The target is a BadM/Rrf2 family transcriptional regulator from Bacteroidota: MFSKTCEYAIRATIYIASESSAGKRCGIRDIARKIESPEPFTAKILQRLVKADIIKSIKGNGGGFEIEKVQLKHIKLDQLVKAIDGNDLFDRCSLGLHDCSDKQPCPFHHKYKPLRENLKKTLKETSLLDLISEFNTGETFLKL

The starting antibody Fv, numbered sequentially along each chain: VH: QVQLQESGPGLVKPSQTLSLTCSFSGFSLTSRDLDVGWIRQPSGKGLEWLAYIDYDDDKTYNPSLKSRLTISKDTSKNQVSLKITSVTAADTAVYFCARKYFFYLDYWGQGTLVTVSS VL: DIQMTQSTSSLSASVGDRVTITCRASQRIDFFLAWYQQKPGKAVKLLIYYDDYLESGVPSRFSGSGSGTDYTLTISSLQQEDFATYFCQQDYNGYTTFGQGTKLEIK

Predicted structure:
């Protein structure tokens, strides 16, 4: 489904978004602890998210990572997945064949295509704000 | 102190099954961020990864060799084992076990030579 | 399957030289690139992980760089103990592959 990198990026983004909704910035140590990832790995993920304009890095005392509150409802999950994995999730054949199409379908193509399109739709429609509403109430979790 | 040590038969005849054991100390395979795996190196050649096993008994095999490989663990003994079936001279190599921590191999054993010969 | 290519199999250099070893991936691997040092009779040693992070206890003359598909290991001032074989490794998709190795020899 998602790559390992993308899984950790989504977890980090949800945590940062939740803290940003409460007016707080996150340091790398707290992010790494929350998503159960080493600081060097977390740093690489955060650099990718900053480069993709998903999160902001604020330098200096009292700094850290944040998402502007106005962006919480505008940033969708498909933007995050694209920033980390590109189009691989959306374009790959379920059997690993190169570039399945309606003209050259793999044996599973016609059964898999509706599922892939529903996934694309869900990711495009899900904002960070949607995700953090359940996380902030304790209805969803990032770790055991 | 993290240490890994391989043990194996030294010499195996063609068509037999090669069995290797990795004994490790200084950590336990109980964390989701750790794997133990096997890598081999034929004389004068490069490194070839064979398999990983994690805390949850999830196994990953080199696709080119998957039909001949079996990795297993005994968590209470801090051991990971590898079997390679139907060996040929091409399986002659130094065999390493190593620990993988978040996508890189931070500790390796010294290696054990296995020769496949009649 | 992701292939890792170290086009130089052997490199000669003198103590004090700046040495660069290159590695190319057949596809994008992000930061899932590590460098290892191998000497005869010794355990393989991790030098660099995630492209450019230096492993604890590794001298600061070693550094990693690169992005996308092209990666380098640099030794800024070669020392006698640095003569060894160097391997790059990727783990982008959970299937580890190594470069062929670059042997660094004394000139």
């Amino acid at each position: 489904m998602f790559s390992k990198t993308c899984e950790y990026a989504i977890r980090a983004t949800i945590y940062i978004a939740s803290e940003s909704s409460a007016g707080k910035r996150c340091g790398i140590r707290d992010i790494a602890r929350k998503i159960e990832s080493p600081e060097p790995f977390t740093a690489k993920i955060l650099q990718r998210l900053v480069k993709a304009d998903i999160i902001k890095s604020i330098k200096g005392n009292g700094g850290g990572f944040e998402i502007e509150k106005v962006q919480l409802k505008h940033i969708k999950l498909d933007q995050l997945v694209k920033a980390i994995d590109g189009n691989d999730l959306f374009d790959r054949c379920s059997l690993g064949l190169h570039d399945c199409s309606d003209k050259q379908p793999c044996p599973f193509h016609h059964k898999y295509k509706p599922l892939r399109e529903n996934l694309k739709k869900t990711l495009k429609e899900t904002s960070l704000l949607d995700l953090i509403s359940e996380f902030n109430t304790g209805e969803t979790f990032l770790k055991l | 102190q993290v240490q890994l040590q391989e043990s194996g038969p030294g010499l195996v005849k063609p068509s037999q099954t090669l069995s290797l054991t990795c004994s490790f100390s200084g950590f336990s395979l109980t964390s989701r961020d750790l794997d133990v795996g096997w890598i081999r190196q034929p004389s004068g050649k490069g490194l070839e990864w064979l398999a990983y096993i994690d805390y949850d008994d999830d196994k990953t095999y080199n696709p080119s060799l998957k039909s001949r490989l079996t990795i297993s663990k005994d968590t209470s003994k801090n051991q990971v084992s590898l079997k390679i079936t139907s060996v040929t001279a091409a399986d002659t190599a130094v065999y390493f076990c190593a620990r993988k921590y978040f996508f890189y191999l931070d500790y390796w054993g010294q290696g054990t030579l296995v020769t496949v010969s009649s | 399957d992701i292939q890792m290519t170290q086009s130089t199999s052997s490199l000669s250099a003198s103590v004090g030289d700046r040495v660069t070893i290159t590695c190319r991936a057949s596809q994008r691997i992000d930061f899932f690139l590590a460098w290892y040092q191998q000497k005869p009779g010794k355990a393989v040693k991790l030098l660099i992980y995630y492209d450019d992070y230096l492993e604890s206890g590794v001298p600061s003359r070693f550094s990693g760089s690169g992005s996308g598909t092209d990666y380098t290991l640099t030794i800024s001032s070669l020392q006698q103990e640095d003569f060894a074989t160097y391997f790059c490794q990727q783990d982008y998709n959970g299937y580890t592959t190594f470069g062929q190795g670059t042997k660094l020899e004394i000139k």

The structures and binding effects below, however plausible, were computed rather than measured.

The predicted outcome of heavy-chain Arg32Lys with light-chain Tyr95Arg was a gain in binding. In CDR-H1, Arg32 had sat near the like-charged target Arg11, whereas the lysine lay against target Glu36 and formed a salt bridge with it. Trading repulsion for attraction may have helped, although light-chain position 95, with no steady contact before or after, could also have contributed. Both mutations entered the baseline.

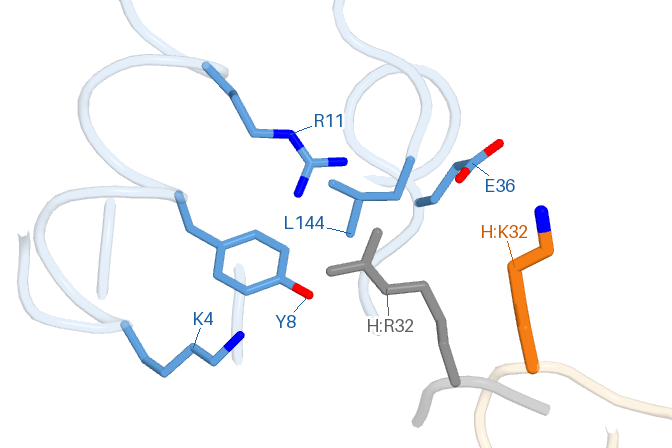
Heavy-chain Arg32Lys near target Arg11 and Glu36, with the old side chain gray, the new one orange and target residues blue. The close-ups each come from a single predicted structure, whose polar contacts are dashed; the text counts only contacts that most of the models share.

With heavy-chain Tyr101Val and light-chain Tyr49Thr, predicted affinity fell far below the baseline. Tyr101 in CDR-H3 had rested on target Pro38, and framework Tyr49 on target Pro40. Aromatic rings stack well on proline, and short branched side chains probably could not cover the same surface. The variant had no reliable placement and was dropped.

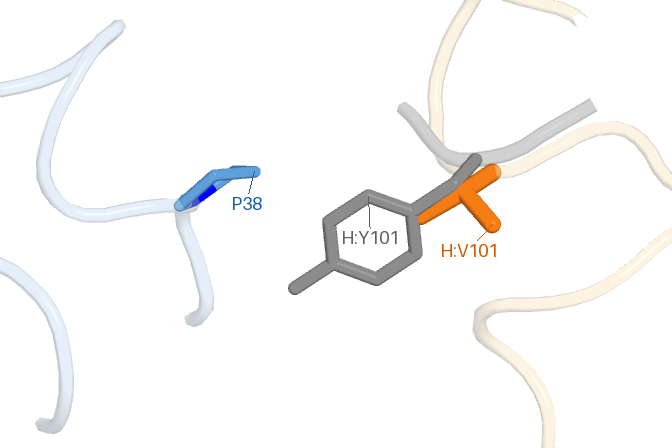
Heavy-chain Tyr101Val beside target Pro38.

Grafting light-chain Phe31Tyr and Asp52Ile onto the baseline greatly loosened its modelled grip. Phe31 had nestled against target Phe41, Lys44 and Ile45, while Asp52 paired with that lysine's charge. Isoleucine cannot form this salt bridge, and the added hydroxyl may have fitted poorly, but the binding geometry was too uncertain to tell. Neither was kept.

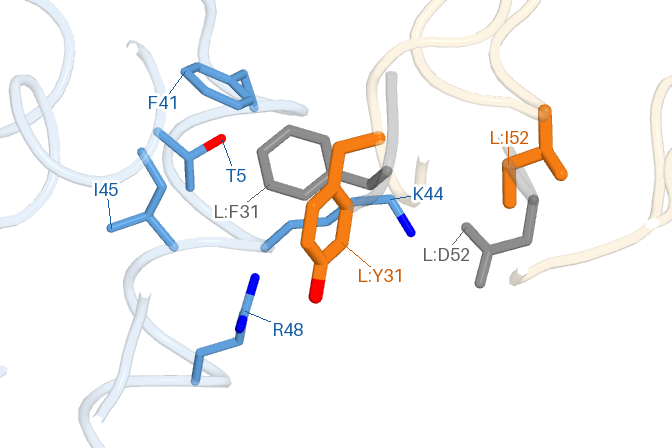
Light-chain Phe31Tyr and Asp52Ile with target Phe41, Lys44 and Ile45.

Given heavy-chain Phe102Leu and light-chain Asp30Arg, the antibody was expected to bind far less strongly, so the baseline stood. Phe102 had contacted target Tyr8, Ser37, Pro38 and Phe41. Asp30 had hydrogen-bonded to target Thr5 and formed a salt bridge with target Arg48. No dependable complex emerged, plausibly because one mutation removed a well-packed ring and the other put a positive charge beside an arginine.

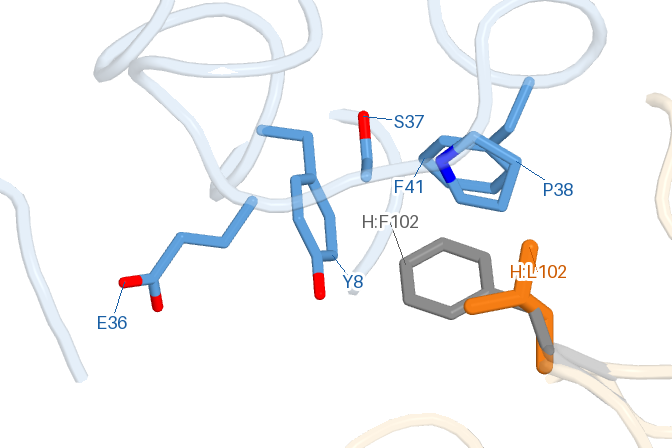
Heavy-chain Phe102Leu laid onto the earlier pose, near target Tyr8, Pro38 and Phe41.

The computed result of heavy-chain Phe102Ile with light-chain Tyr53Val and Tyr92Glu was a large loss of binding. Three rings went at once: Phe102 from the patch around target Tyr8, Tyr53 from target Pro40 and Lys44, and Tyr92, which had only grazed target Ser3, Lys4 and Thr5. Lost packing seemed the likely cause, though the variant could not be placed convincingly and was discarded.

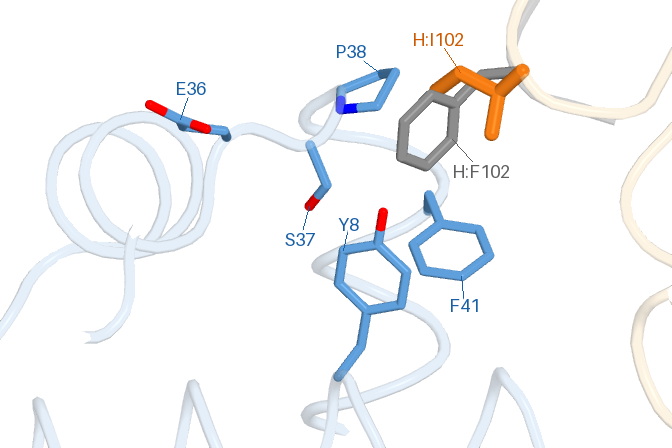
Heavy-chain Phe102Ile superimposed on the earlier pose, with target Tyr8, Pro38 and Phe41.

For light-chain Phe31Asn, Tyr49Gln and Asp52Ser, predicted affinity was sharply diminished, and the baseline stayed. Polar amides replaced the rings that had covered target Pro40, Phe41 and Ile45, and serine offered target Lys44 no countercharge. Either kind of loss might explain why no clear binding mode remained.

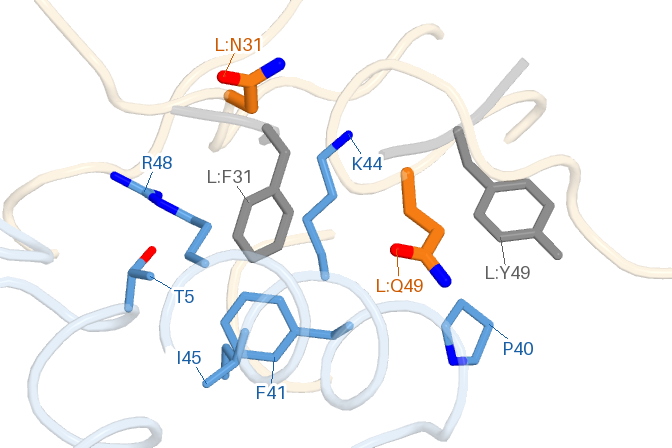
Light-chain Phe31Asn and Tyr49Gln with target Pro40, Phe41, Lys44 and Ile45.

Adding heavy-chain Tyr101Leu with light-chain Arg28Asp and Asp51Trp severely weakened the predicted hold on the target. Arg28 had hydrogen-bonded to the backbone of target Ile84 and Asp85; aspartate cannot donate such bonds and might repel Asp85. The variant also gave up the ring on target Pro38 and the salt bridge from Asp51 to target Lys44. Its orientation was unresolved, and it was set aside.

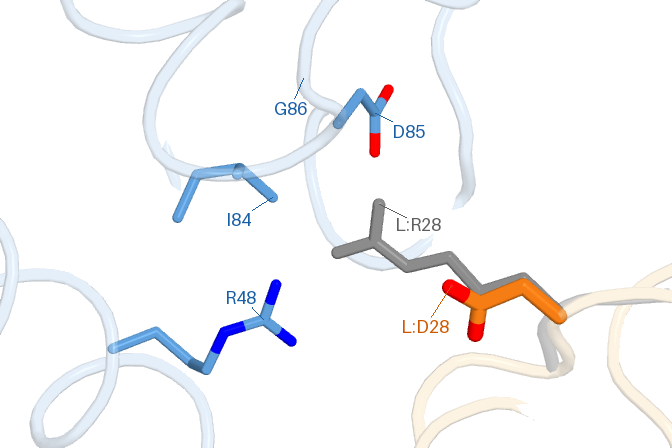
Light-chain Arg28Asp laid onto the earlier pose, near target Arg48, Ile84 and Asp85.

With heavy-chain Phe102Leu and light-chain Phe32Val, the antibody was predicted to bind much less strongly. Both phenylalanines had leaned on target Phe41, so shrinking them together probably left that ring poorly covered. There was no trustworthy structure to check this against, and neither mutation was retained.

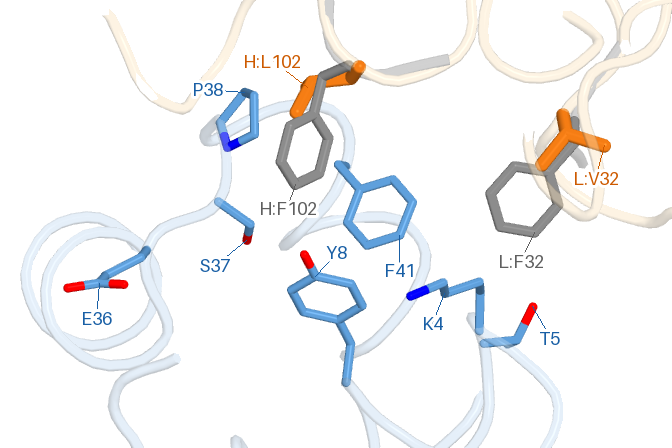
Heavy-chain Phe102Leu and light-chain Phe32Val on the earlier pose, with target Tyr8 and Phe41.

The modelled outcome of heavy-chain Phe103Leu with light-chain Asp30Asn and Tyr92Asn was a steep loss of binding. Phe103 had pressed against target Lys4 and Phe41, while Tyr92 made only glancing contact. Asparagine kept the shape of Asp30 but not the charge that suited target Arg48. Reduced packing and a lost ion pair could both have mattered, but the complex was ill-defined. The baseline was unchanged.

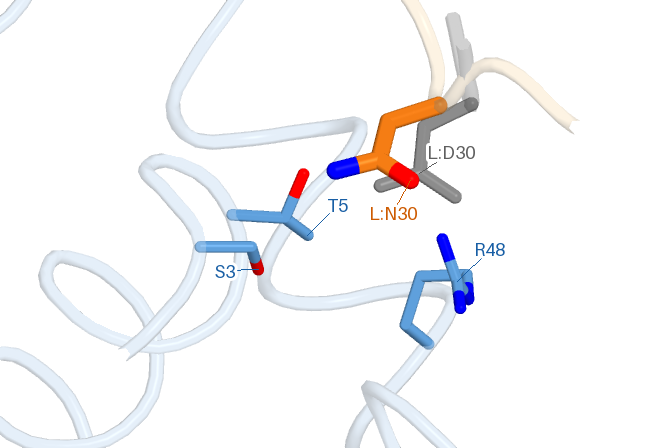
Light-chain Asp30Asn overlaid on the earlier pose, near target Ser3, Thr5 and Arg48.

With heavy-chain Phe102Trp and light-chain Asp51Glu, predicted affinity improved over the baseline. Tryptophan kept the contacts with target Tyr8, Ser37, Pro38 and Phe41, presumably covering them more fully with its larger ring system. Glu51 only brushed target Lys44, where aspartate had formed a salt bridge. That made tryptophan the more obvious explanation, though it was not tested alone. Both were carried forward.

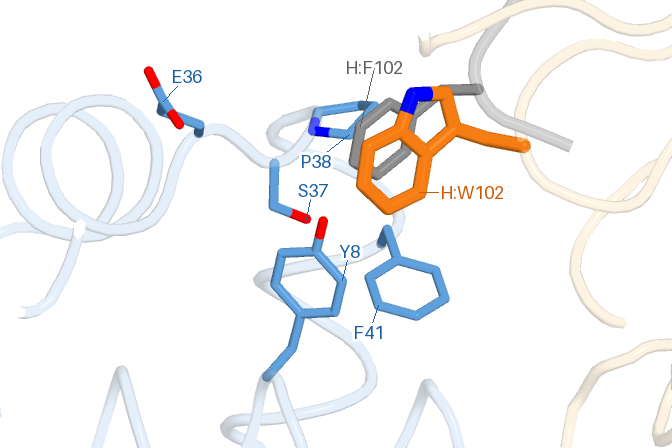
Heavy-chain Phe102Trp among target Tyr8, Ser37, Pro38 and Phe41.

Grafting on heavy-chain Tyr101Val with light-chain Asp30Glu and Asp52Glu drastically loosened the computed grip. The aspartates had paired with target Arg48 and Lys44, respectively. Glutamate preserved their charge, so the trouble may have been its extra length, or the removal of the tyrosine from target Pro38. The variant found no credible fit and was dropped.

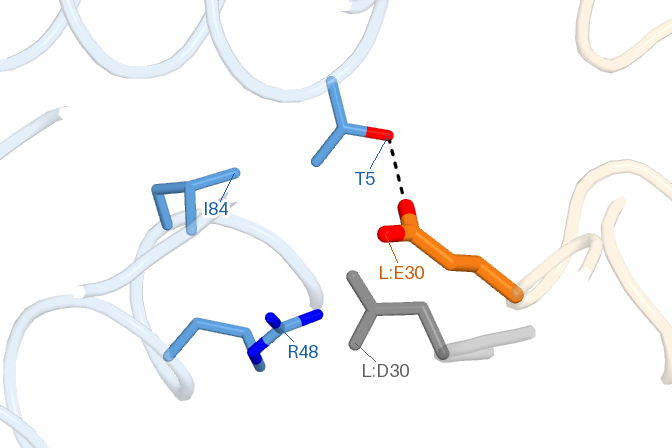
Light-chain Asp30Glu near target Thr5, Arg48 and Ile84.

Carrying heavy-chain Thr30Ser and Lys32Arg with light-chain Phe32Leu, the antibody was expected to bind more strongly, and all three joined the baseline. Heavy-chain position 30 made no steady contact either way. Lys32 had by now only skimmed target Glu36, and the restored arginine had no stable partner, suggesting that the earlier salt bridge was dispensable.

Light-chain Leu32 still met target Phe41 but lost the phenylalanine's contact with target Thr5. Elsewhere on the light chain, Asp30 now packed against that threonine, Arg28 gained a salt bridge to target Asp85, and Tyr92 settled on target Ser3. The smaller leucine may have let these loops seat better, though its effect was not isolated.

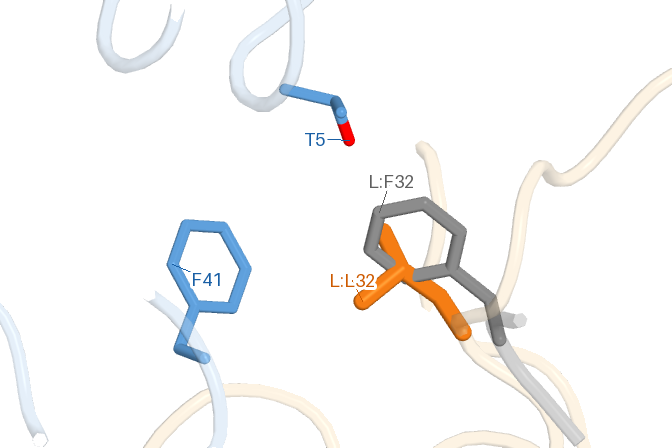
Light-chain Phe32Leu beside target Thr5 and Phe41.

For heavy-chain Trp102Phe with light-chain Asp91Glu, predicted affinity diminished, and the baseline held. Phenylalanine lacked the contact that tryptophan now made with target Glu36, while position 91 had no lasting contact in either form. Light-chain Arg28 also lost its backbone hydrogen bonds to target Ile84 and Asp85 and its packing on the latter, although light-chain Glu51 gained a salt bridge to target Lys44. The result was consistent with a preference for the larger ring.

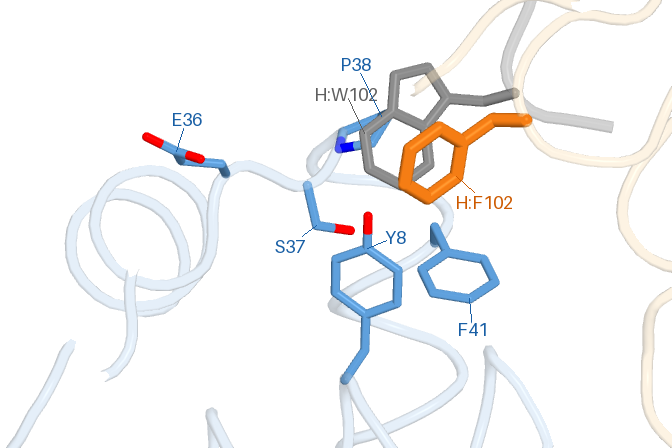
Heavy-chain Trp102Phe with target Tyr8, Glu36, Pro38 and Phe41.

Putting heavy-chain Trp102Phe and Phe103Glu into the baseline greatly weakened its modelled hold. Besides shrinking one ring, this placed a carboxylate where Phe103 had lain against target Lys4 and Phe41. An acid beside lysine might look attractive, but this spot probably needed nonpolar packing more. The variant had no reliable orientation and was not kept.

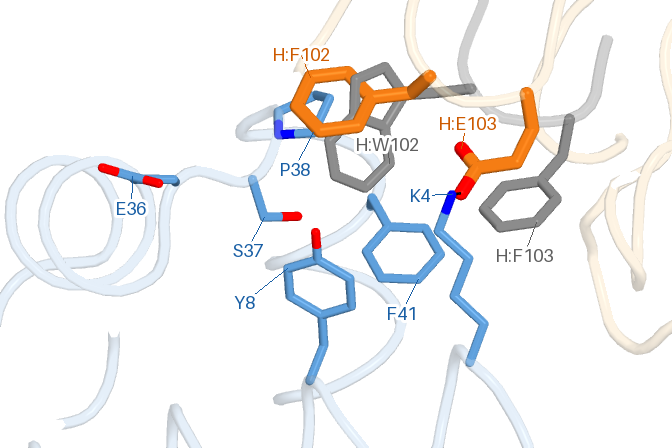
Heavy-chain Trp102Phe and Phe103Glu near target Lys4, Tyr8 and Phe41.

The predicted outcome of heavy-chain Ser31Thr with light-chain Thr96Ser was no real change in binding. Both swaps were conservative, and neither position engaged the target steadily before or after. The baseline remained as it was.

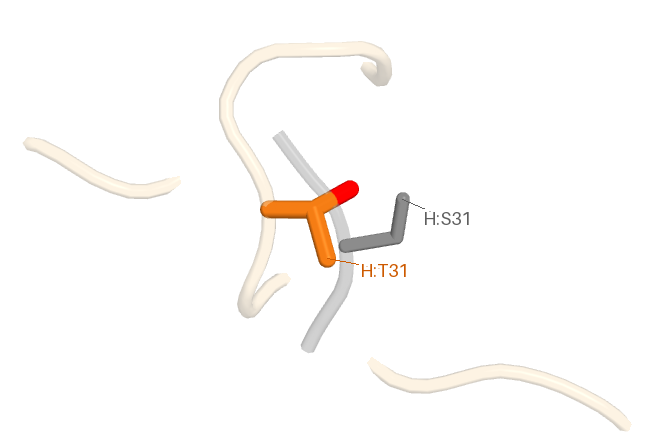
Heavy-chain Ser31Thr, with no target residue close enough to draw.

The best design carried heavy-chain Thr30Ser and Phe102Trp plus light-chain Phe32Leu, Asp51Glu and Tyr95Arg, with heavy-chain position 32 back at arginine. It had a confidently modelled interface and was predicted to bind far better than the start.

Its sequence: VH: QVQLQESGPGLVKPSQTLSLTCSFSGFSLSSRDLDVGWIRQPSGKGLEWLAYIDYDDDKTYNPSLKSRLTISKDTSKNQVSLKITSVTAADTAVYFCARKYWFYLDYWGQGTLVTVSS VL: DIQMTQSTSSLSASVGDRVTITCRASQRIDFLLAWYQQKPGKAVKLLIYYEDYLESGVPSRFSGSGSGTDYTLTISSLQQEDFATYFCQQDYNGRTTFGQGTKLEIK

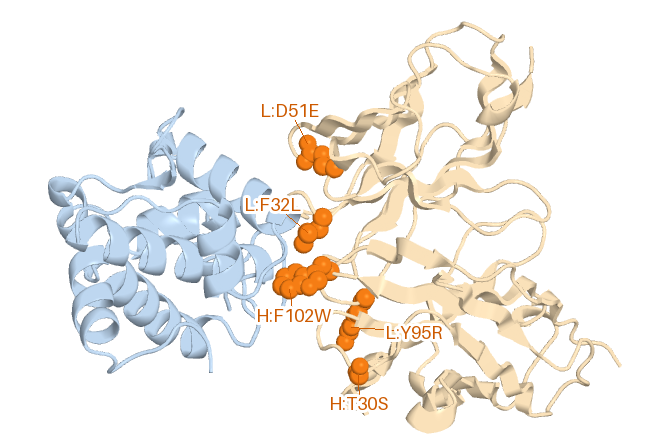
The final complex, with the target pale blue, the antibody pale orange and side chains that differ from the start as orange spheres.

Overall, the predictions favored aromatic cover over target Tyr8, Pro38, Pro40 and Phe41. This came from heavy-chain Tyr101, Trp102 and Phe103 and light-chain Phe31, Tyr50 and Tyr53, with leucine sufficient at light-chain position 32. Around that core they favored complementary light-chain charges: Arg28 for target Asp85 and Asp88, Asp30 for target Arg48, and Asp52 for target Lys44.

They argued against aliphatic or polar replacements for the CDR-H3 rings, against altering light-chain Phe31, and against reversing, neutralizing or lengthening those charged side chains. Because every variant combined mutations, the case for this overall pattern was stronger than for any single residue.